# A minibinder against a Sinorhizobium BON domain-containing protein

The starting design was an 88-residue helical minibinder set against a BON domain-containing protein from Sinorhizobium. All structures and binding outcomes described here were computed, not measured.

Target sequence: MILVTHDPSRQNCQGSDSASLIASVRCAIASEVPFDVTNLSYRVLGDSIVIEGNVVKRSDAELIHRIAEDIAGQGRVIMRVGGINH

Starting design: SLRRRRFRRIARRIIRLFRALRRETSSPILREQIDELVRILQNASGASRYLVSGLRGMQRTLARHMPPGSARKVEELREAIEEMARLA

In silico complex, binder last:
Amino acid sequence: MILVTHDPSRQNCQGSDSASLIASVRCAIASEVPFDVTNLSYRVLGDSIVIEGNVVKRSDAELIHRIAEDIAGQGRVIMRVGGINH
Amino acid sequence: SLRRRRFRRIARRIIRLFRALRRETSSPILREQIDELVRILQNASGASRYLVSGLRGMQRTLARHMPPGSARKVEELREAIEEMARLA
């Protein structure tokens, strides 16, 4: 299983190009938020980036969403985060 | 071929700027993500929307977090990325 599955930078049909977007979004979030985001995962689904994981506060999730949209584009971020409280 | 040669020239310029900026920060997060983008540029065959968006995002992050002494290189990086964007 080496030809179809050995393109590690691809996540669906986006290939290595998607890796640069993911890297930039991950870097911006990790650099700009004041809380631990190492448990977040990132993938591309169609034209959108999907961010999954757990955050403690709704405001933390909103900050992540805003940072990611600034890079990926308005409406191109899908937040799938759990653990949100008030 | 001519477009591919221009892409590679601009990519090499961006790689040089990233490496210089990497030497000017001790932030592990910035250094790790610079390394990832250098690797991506080394393996890229052309400009694309996702590559350019990622480079633009990283440039903005560097602009916000690099020390003032790096400002010229950060601006040169922006210029190189926009030159690459015209190939996309």
């Amino acid at each position: 299983m080496i030809l179809v599955t050995h393109d590690p930078s691809r996540q669906n049909c986006q290939g290595s190009d998607s890796a640069s977007l993911i890297a930039s979004v991950r870097c911006a979030i990790a650099s700009e938020v004041p809380f631990d985001v190492t448990n977040l995962s990132y993938r591309v689904l169609g034209d959108s980036i999907v961010i999954e994981g757990n955050v403690v506060k709704r405001s933390d999730a909103e900050l992540i969403h805003r940072i990611a949209e600034d890079i990926a584009g308005q409406g191109r971020v899908i937040m799938r985060v759990g653990g949100i409280n008030h | 071929s001519l477009r591919r040669r221009r892409f590679r020239r601009i990519a090499r310029r961006i790689i040089r700027l990233f490496r210089a900026l990497r030497r000017e920060t001790s932030s592990p997060i910035l250094r790790e993500q610079i390394d990832e983008l250098v690797r991506i540029l080394q393996n890229a065959s052309g400009a694309s929307r996702y590559l350019v968006s990622g480079l633009r995002g990283m440039q903005r992050t560097l602009a916000r977090h690099m020390p003032p002494g790096s400002a010229r290189k950060v601006e040169e990086l922006r210029e190189a990325i926009e030159e690459m964007a015209r190939l996309a």

The binder's second and third helices lay against a helical stretch of the target running from Ser16 to Glu32. From helix 2, Ile29, Gln33, Glu36, Leu37 and Ile40 tracked the target from Ala30 back to Ala19. From helix 3, Tyr50 rested on the target's Asp17 and Leu21, and Met58 on its Cys27, while Arg60 and Arg64 formed salt bridges with its Asp70 and Glu32. Each candidate carried binder mutations and was compared with the incumbent, the best design up to that point.

1. Mutating tyrosine 50 to histidine and arginine 64 to asparagine gave a large predicted loss in affinity. Tyr50 had touched the target's Gln14, Asp17 and Leu21 and hydrogen-bonded to its Gly46 backbone; Arg64 had paired with its Glu32. The candidate could not be placed reliably, leaving the responsible mutation unidentified.

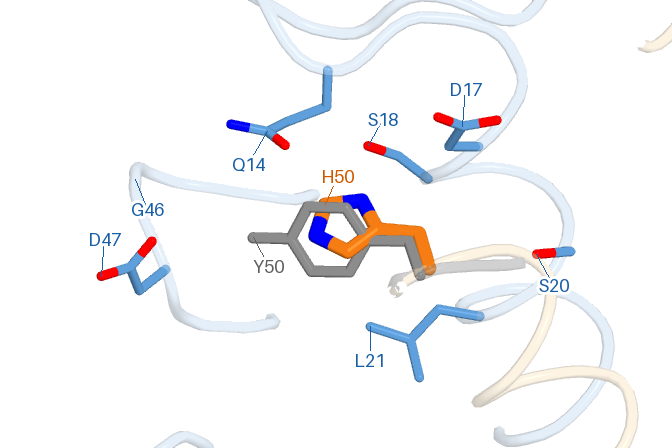
Tyrosine 50 to histidine, overlaid on the incumbent's pose near target Asp17, Leu21 and Gly46, with the old side chain gray, the new one orange and target residues blue. The close-ups each come from a single predicted structure, whose polar contacts are dashed; the text follows the consensus of the predictions, so the two can differ.

2. With isoleucine 40 changed to alanine and serine 48 to lysine, predicted binding went down. Ile40 had covered the target's Ala19 and Ser20, and Ser48 had hydrogen-bonded to its Asp17. No dependable pose emerged, but alanine may have left a gap, or lysine may have been too long for serine's place.

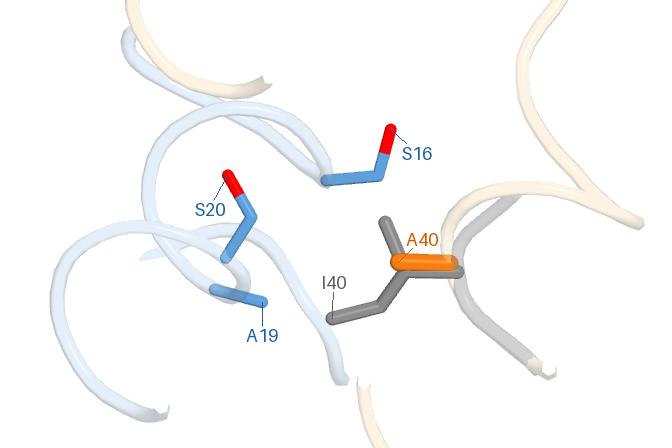
Isoleucine 40 to alanine, overlaid on the incumbent's pose beside target Ser16, Ala19 and Ser20.

3. The predicted effect of arginine 49 to histidine, methionine 58 to tyrosine and arginine 60 to glutamine was much weaker binding. Arg49 had sat near the target's like-charged Arg76, and Met58 on its Cys27. The candidate's placement was uncertain, though neutral glutamine could not have kept Arg60's salt bridge to target Asp70.

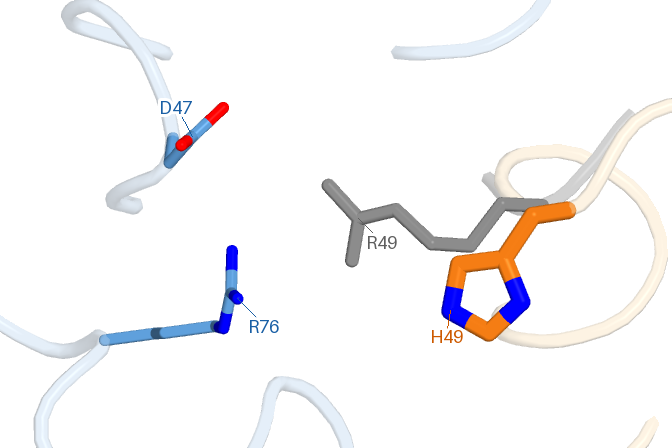
Arginine 49 to histidine, overlaid on the incumbent's pose near target Asp47 and Arg76.

4. When glycine 54 became aspartate, the modelled interaction suffered severely. Gly54 had approached the target's Ser24 closely enough for a backbone hydrogen bond, and the candidate found no convincing pose. This lone mutation suggested that the gap could not accommodate a charged side chain.

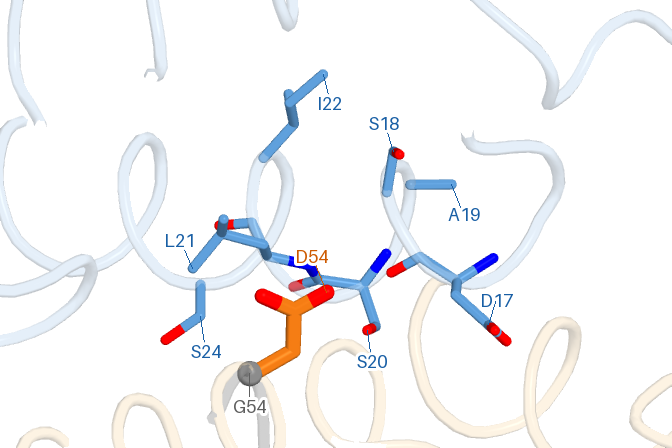
Glycine 54 to aspartate, overlaid on the incumbent's pose near target Ser20, Leu21 and Ser24.

5. Glutamine 33 to arginine, arginine 49 to tryptophan and tyrosine 50 to phenylalanine made no real difference to predicted affinity. Arg33 kept contact with the target's Cys27 and reached Ala23, but brought positive charge near Arg26. Trp49 removed the like-charge pairing with target Arg76 while only grazing Leu21 and Ala72. Phe50 lost the hydrogen bond to target Gly46 but reached Val44. Gains and losses may have cancelled, and the starting design remained the incumbent.

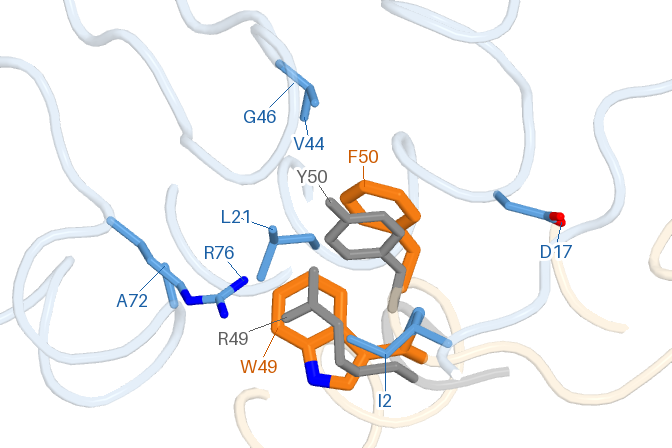
Tyrosine 50 to phenylalanine and arginine 49 to tryptophan, among target Asp17, Leu21, Val44, Ala72 and Arg76.

6. With glutamate 36 changed to glycine, arginine 49 to glutamine and arginine 60 to lysine, computed binding fell steeply. No trustworthy pose was obtained. Lysine preserved the charge that had faced the target's Asp70, whereas glycine removed the side chain resting on its Ala23 and may have loosened helix 2.

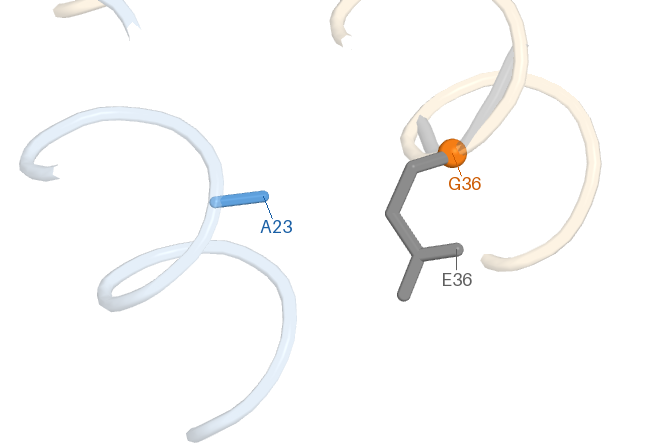
Glutamate 36 to glycine, overlaid on the incumbent's pose beside target Ala23.

7. The expected effect of arginine 49 to glutamine and leucine 51 to aspartate was far weaker binding. Leu51 had only brushed the target's Asp17 and Ser20, but an aspartate there might have repelled Asp17. Without a reliable pose, the loss of Arg49 could not be excluded as the cause.

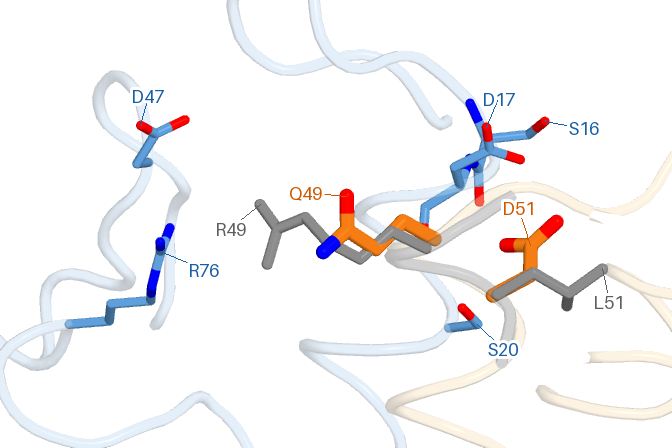
Arginine 49 to glutamine and leucine 51 to aspartate, overlaid on the incumbent's pose near target Asp17, Ser20, Asp47 and Arg76.

8. After mutation of tyrosine 50 to leucine and methionine 58 to phenylalanine, the predicted interaction benefited. Of Tyr50's target partners, Leu50 kept only Asp17, while Phe58 stayed on Cys27, whose rather nonpolar side chain could suit an aromatic ring. Elsewhere, Gln33 gained a hydrogen bond to the target's Ala23 backbone and Ile40 reached its Ser16, suggesting that the binder had settled differently. This candidate became the incumbent.

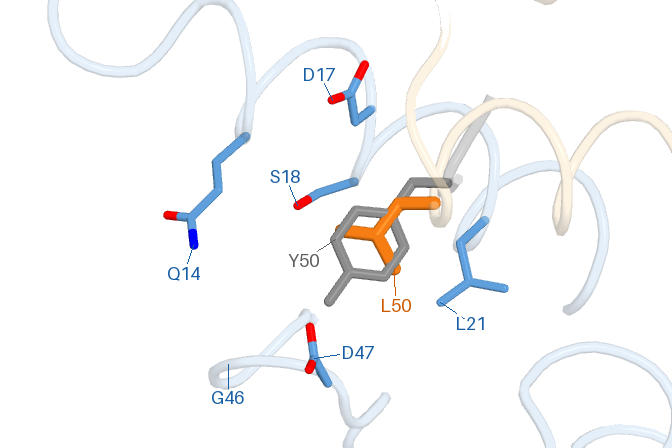
Tyrosine 50 to leucine, near target Gln14, Asp17, Leu21 and Gly46.

9. Leucine 30 to lysine, glutamate 36 to isoleucine and phenylalanine 58 to tyrosine brought a large loss in predicted affinity. Leu30 had skimmed the target's Cys27 and Ser31, and Glu36 had by then formed a salt bridge with its Arg26, which isoleucine could not supply. Tyr58 may also have buried a hydroxyl near Cys27, but the pose was too uncertain to tell.

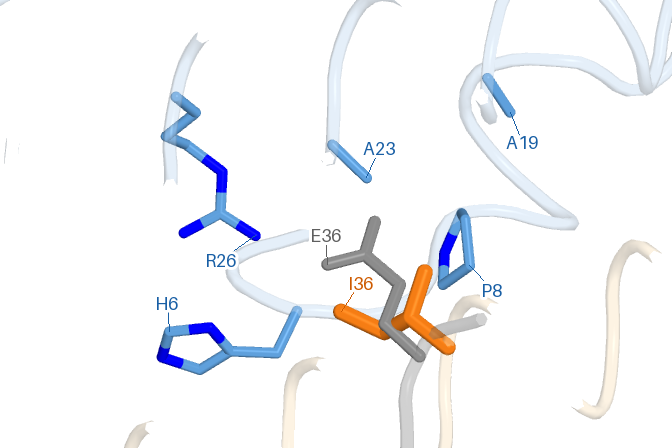
Glutamate 36 to isoleucine, near target Ala19, Ala23 and Arg26.

10. With leucine 37 changed to methionine, serine 53 to leucine and glutamine 59 to arginine, predicted binding rose sharply. Met37 lightly touched the target's Ser20 and Ala23, where Leu37 had rested on Ser20. Leu53 extended serine's faint contact with target Leu21 and Ile71 to Ala72, plausibly suiting that nonpolar patch. Position 59 had no lasting contact before or after, and Phe58 gained a backbone hydrogen bond to target Ser24. These modest changes did not explain so large a gain. All three mutations were carried forward.

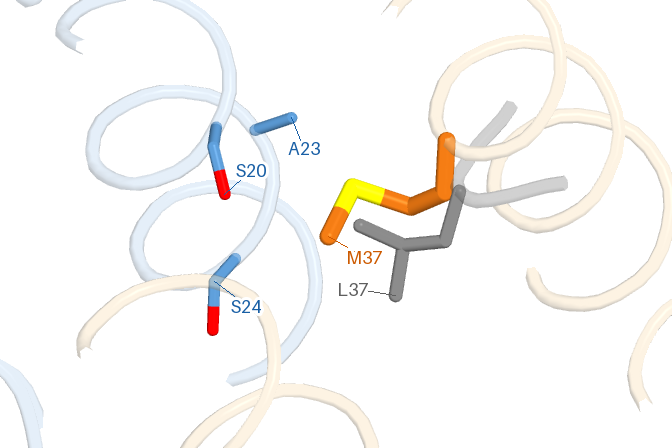
Leucine 37 to methionine, beside target Ser20, Ala23 and Ser24.

11. The computed effect of leucine 50 to tyrosine, leucine 53 to alanine and phenylalanine 58 to methionine was much weaker binding. Tyr50 regained the target's Leu21, but Ala53 withdrew from Leu21 and Ala72, and Met58 lacked the backbone hydrogen bond to Ser24. Reduced nonpolar bulk at 53 or 58 was a plausible cause.

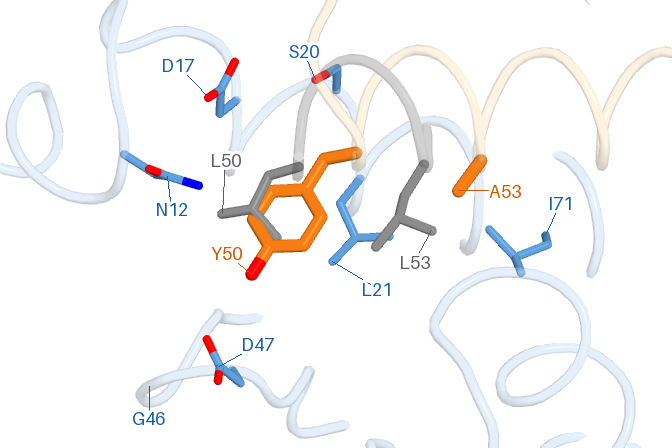
Leucine 50 to tyrosine and leucine 53 to alanine, near target Asp17, Leu21 and Ile71.

12. When asparagine 43 became aspartate and glycine 54 became alanine, the modelled interaction suffered greatly. Asp43 lost asparagine's slight contact with the target's Ser16. Ala54 kept the backbone hydrogen bond to target Ser24 and touched Ser20, but Leu51 lost its own backbone bond to Ser20. Even a methyl group may have crowded the helices, although Asp43 could have contributed.

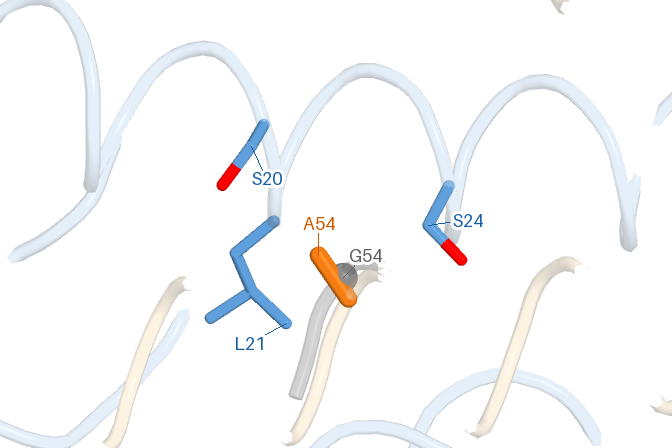
Glycine 54 to alanine, beside target Ser20, Leu21 and Ser24.

13. Glutamine 33 to alanine gave a gain in predicted affinity. Alanine gave up the hydrogen bond and packing with the target's Ala23 but still touched Cys27. Meanwhile Ile29 settled onto target Ala30, and Met37 onto Ser20 and Ala23. The smaller side chain apparently let helix 2 seat more closely, and this candidate became the incumbent.

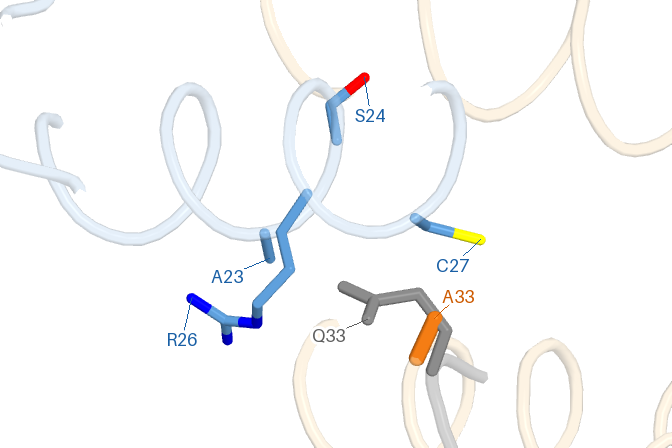
Glutamine 33 to alanine, near target Ala23, Arg26 and Cys27.

14. With leucine 50 changed to phenylalanine and glycine 57 to lysine, expected binding dropped far. Phe50 added contacts with the target's Leu21 and Ser20. Lys57, replacing a glycine that had grazed target Ser24 and Ile71, lay on Ile71 and hydrogen-bonded to the Asp70 backbone. However, Ile40 left target Ser16, Leu53 left Ala72, and Arg49 lost a salt bridge it had acquired with Asp47. The added bulk may have displaced the binder.

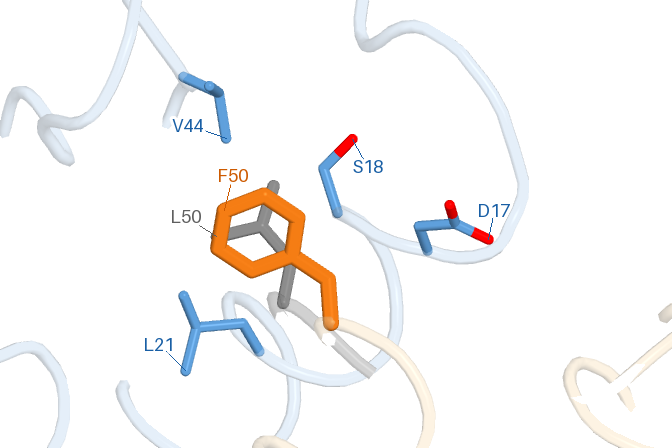
Leucine 50 to phenylalanine, near target Asp17, Ser18, Leu21 and Val44.

15. Arginine 60 to lysine and arginine 64 to glutamine left predicted binding neither stronger nor weaker. Lys60 reproduced both the salt bridge and the backbone hydrogen bond with the target's Asp70. Gln64 only brushed target Glu32, suggesting that the former salt bridge there had contributed little. The incumbent was retained.

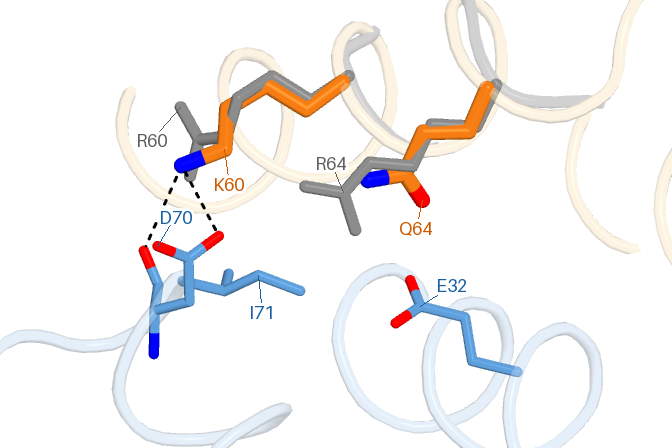
Arginine 60 to lysine and arginine 64 to glutamine, near target Glu32, Asp70 and Ile71.

16. After mutation of isoleucine 29 to glycine, alanine 33 to leucine and arginine 64 to glutamate, the computed interaction suffered heavily. Gly29 lost the target's Ala30, and Glu64 faced its Glu32 with a like charge. Leu33 still touched target Cys27, which Thr61 also reached, but Met37 left Ala23 and Ser24, and Arg49 lost Asp47. Lost packing, crowding and repulsion could each have contributed.

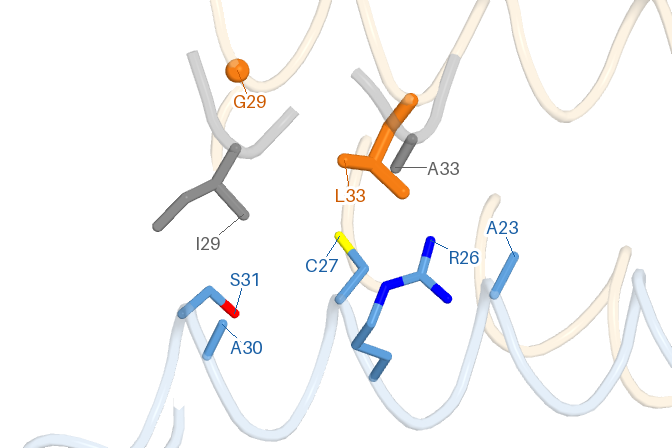
Alanine 33 to leucine and isoleucine 29 to glycine, near target Ala23, Cys27 and Ala30.

Candidate 13 was the best design overall, with a confidently modelled interface and far stronger predicted binding than the start. It differed by Ala33, Met37, Leu50, Leu53, Phe58 and Arg59.

Final design: SLRRRRFRRIARRIIRLFRALRRETSSPILREAIDEMVRILQNASGASRLLVLGLRGFRRTLARHMPPGSARKVEELREAIEEMARLA

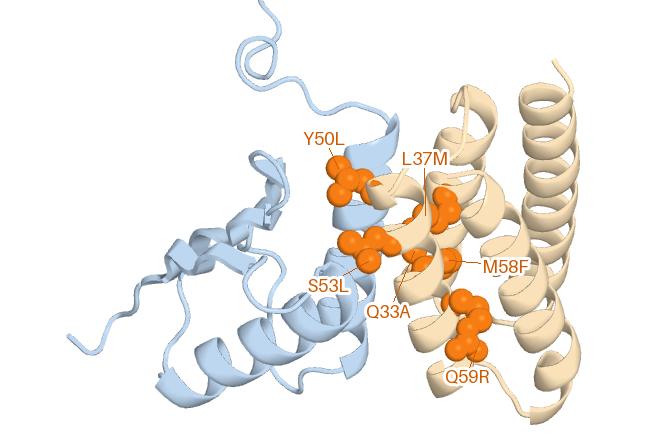
The final complex, with the target pale blue, the binder pale orange and side chains differing from the start as orange spheres.

## What the target wanted from a binder

The predictions favored close, largely nonpolar packing along the target's helix. On binder helix 2, this meant Ile29 on target Ala30, a small Ala33 on Cys27, Met37 across Ser20, Ala23 and Ser24, and Ile40 over Ser16, Ala19 and Ser20. On helix 3, it meant Leu50 by target Asp17, Leu53 on Leu21 and Ala72, Phe58 on Cys27, and glycine at 54 against Ser24.

The favored design also paired Glu36 with target Arg26, Ser48 with Asp17, Arg49 with Asp47, and Arg60 with Asp70. Lysine at 60 and neutral glutamine at 64 were tolerated together.

The clearest thing to avoid was aspartate at 54. The predictions also disfavored candidates with alanine at 54, lysine at 57, tyrosine at 58, acids at 51 or 64, or shortened side chains at 29, 36 or 40. Those mutations all came in combinations, so their individual costs remained uncertain.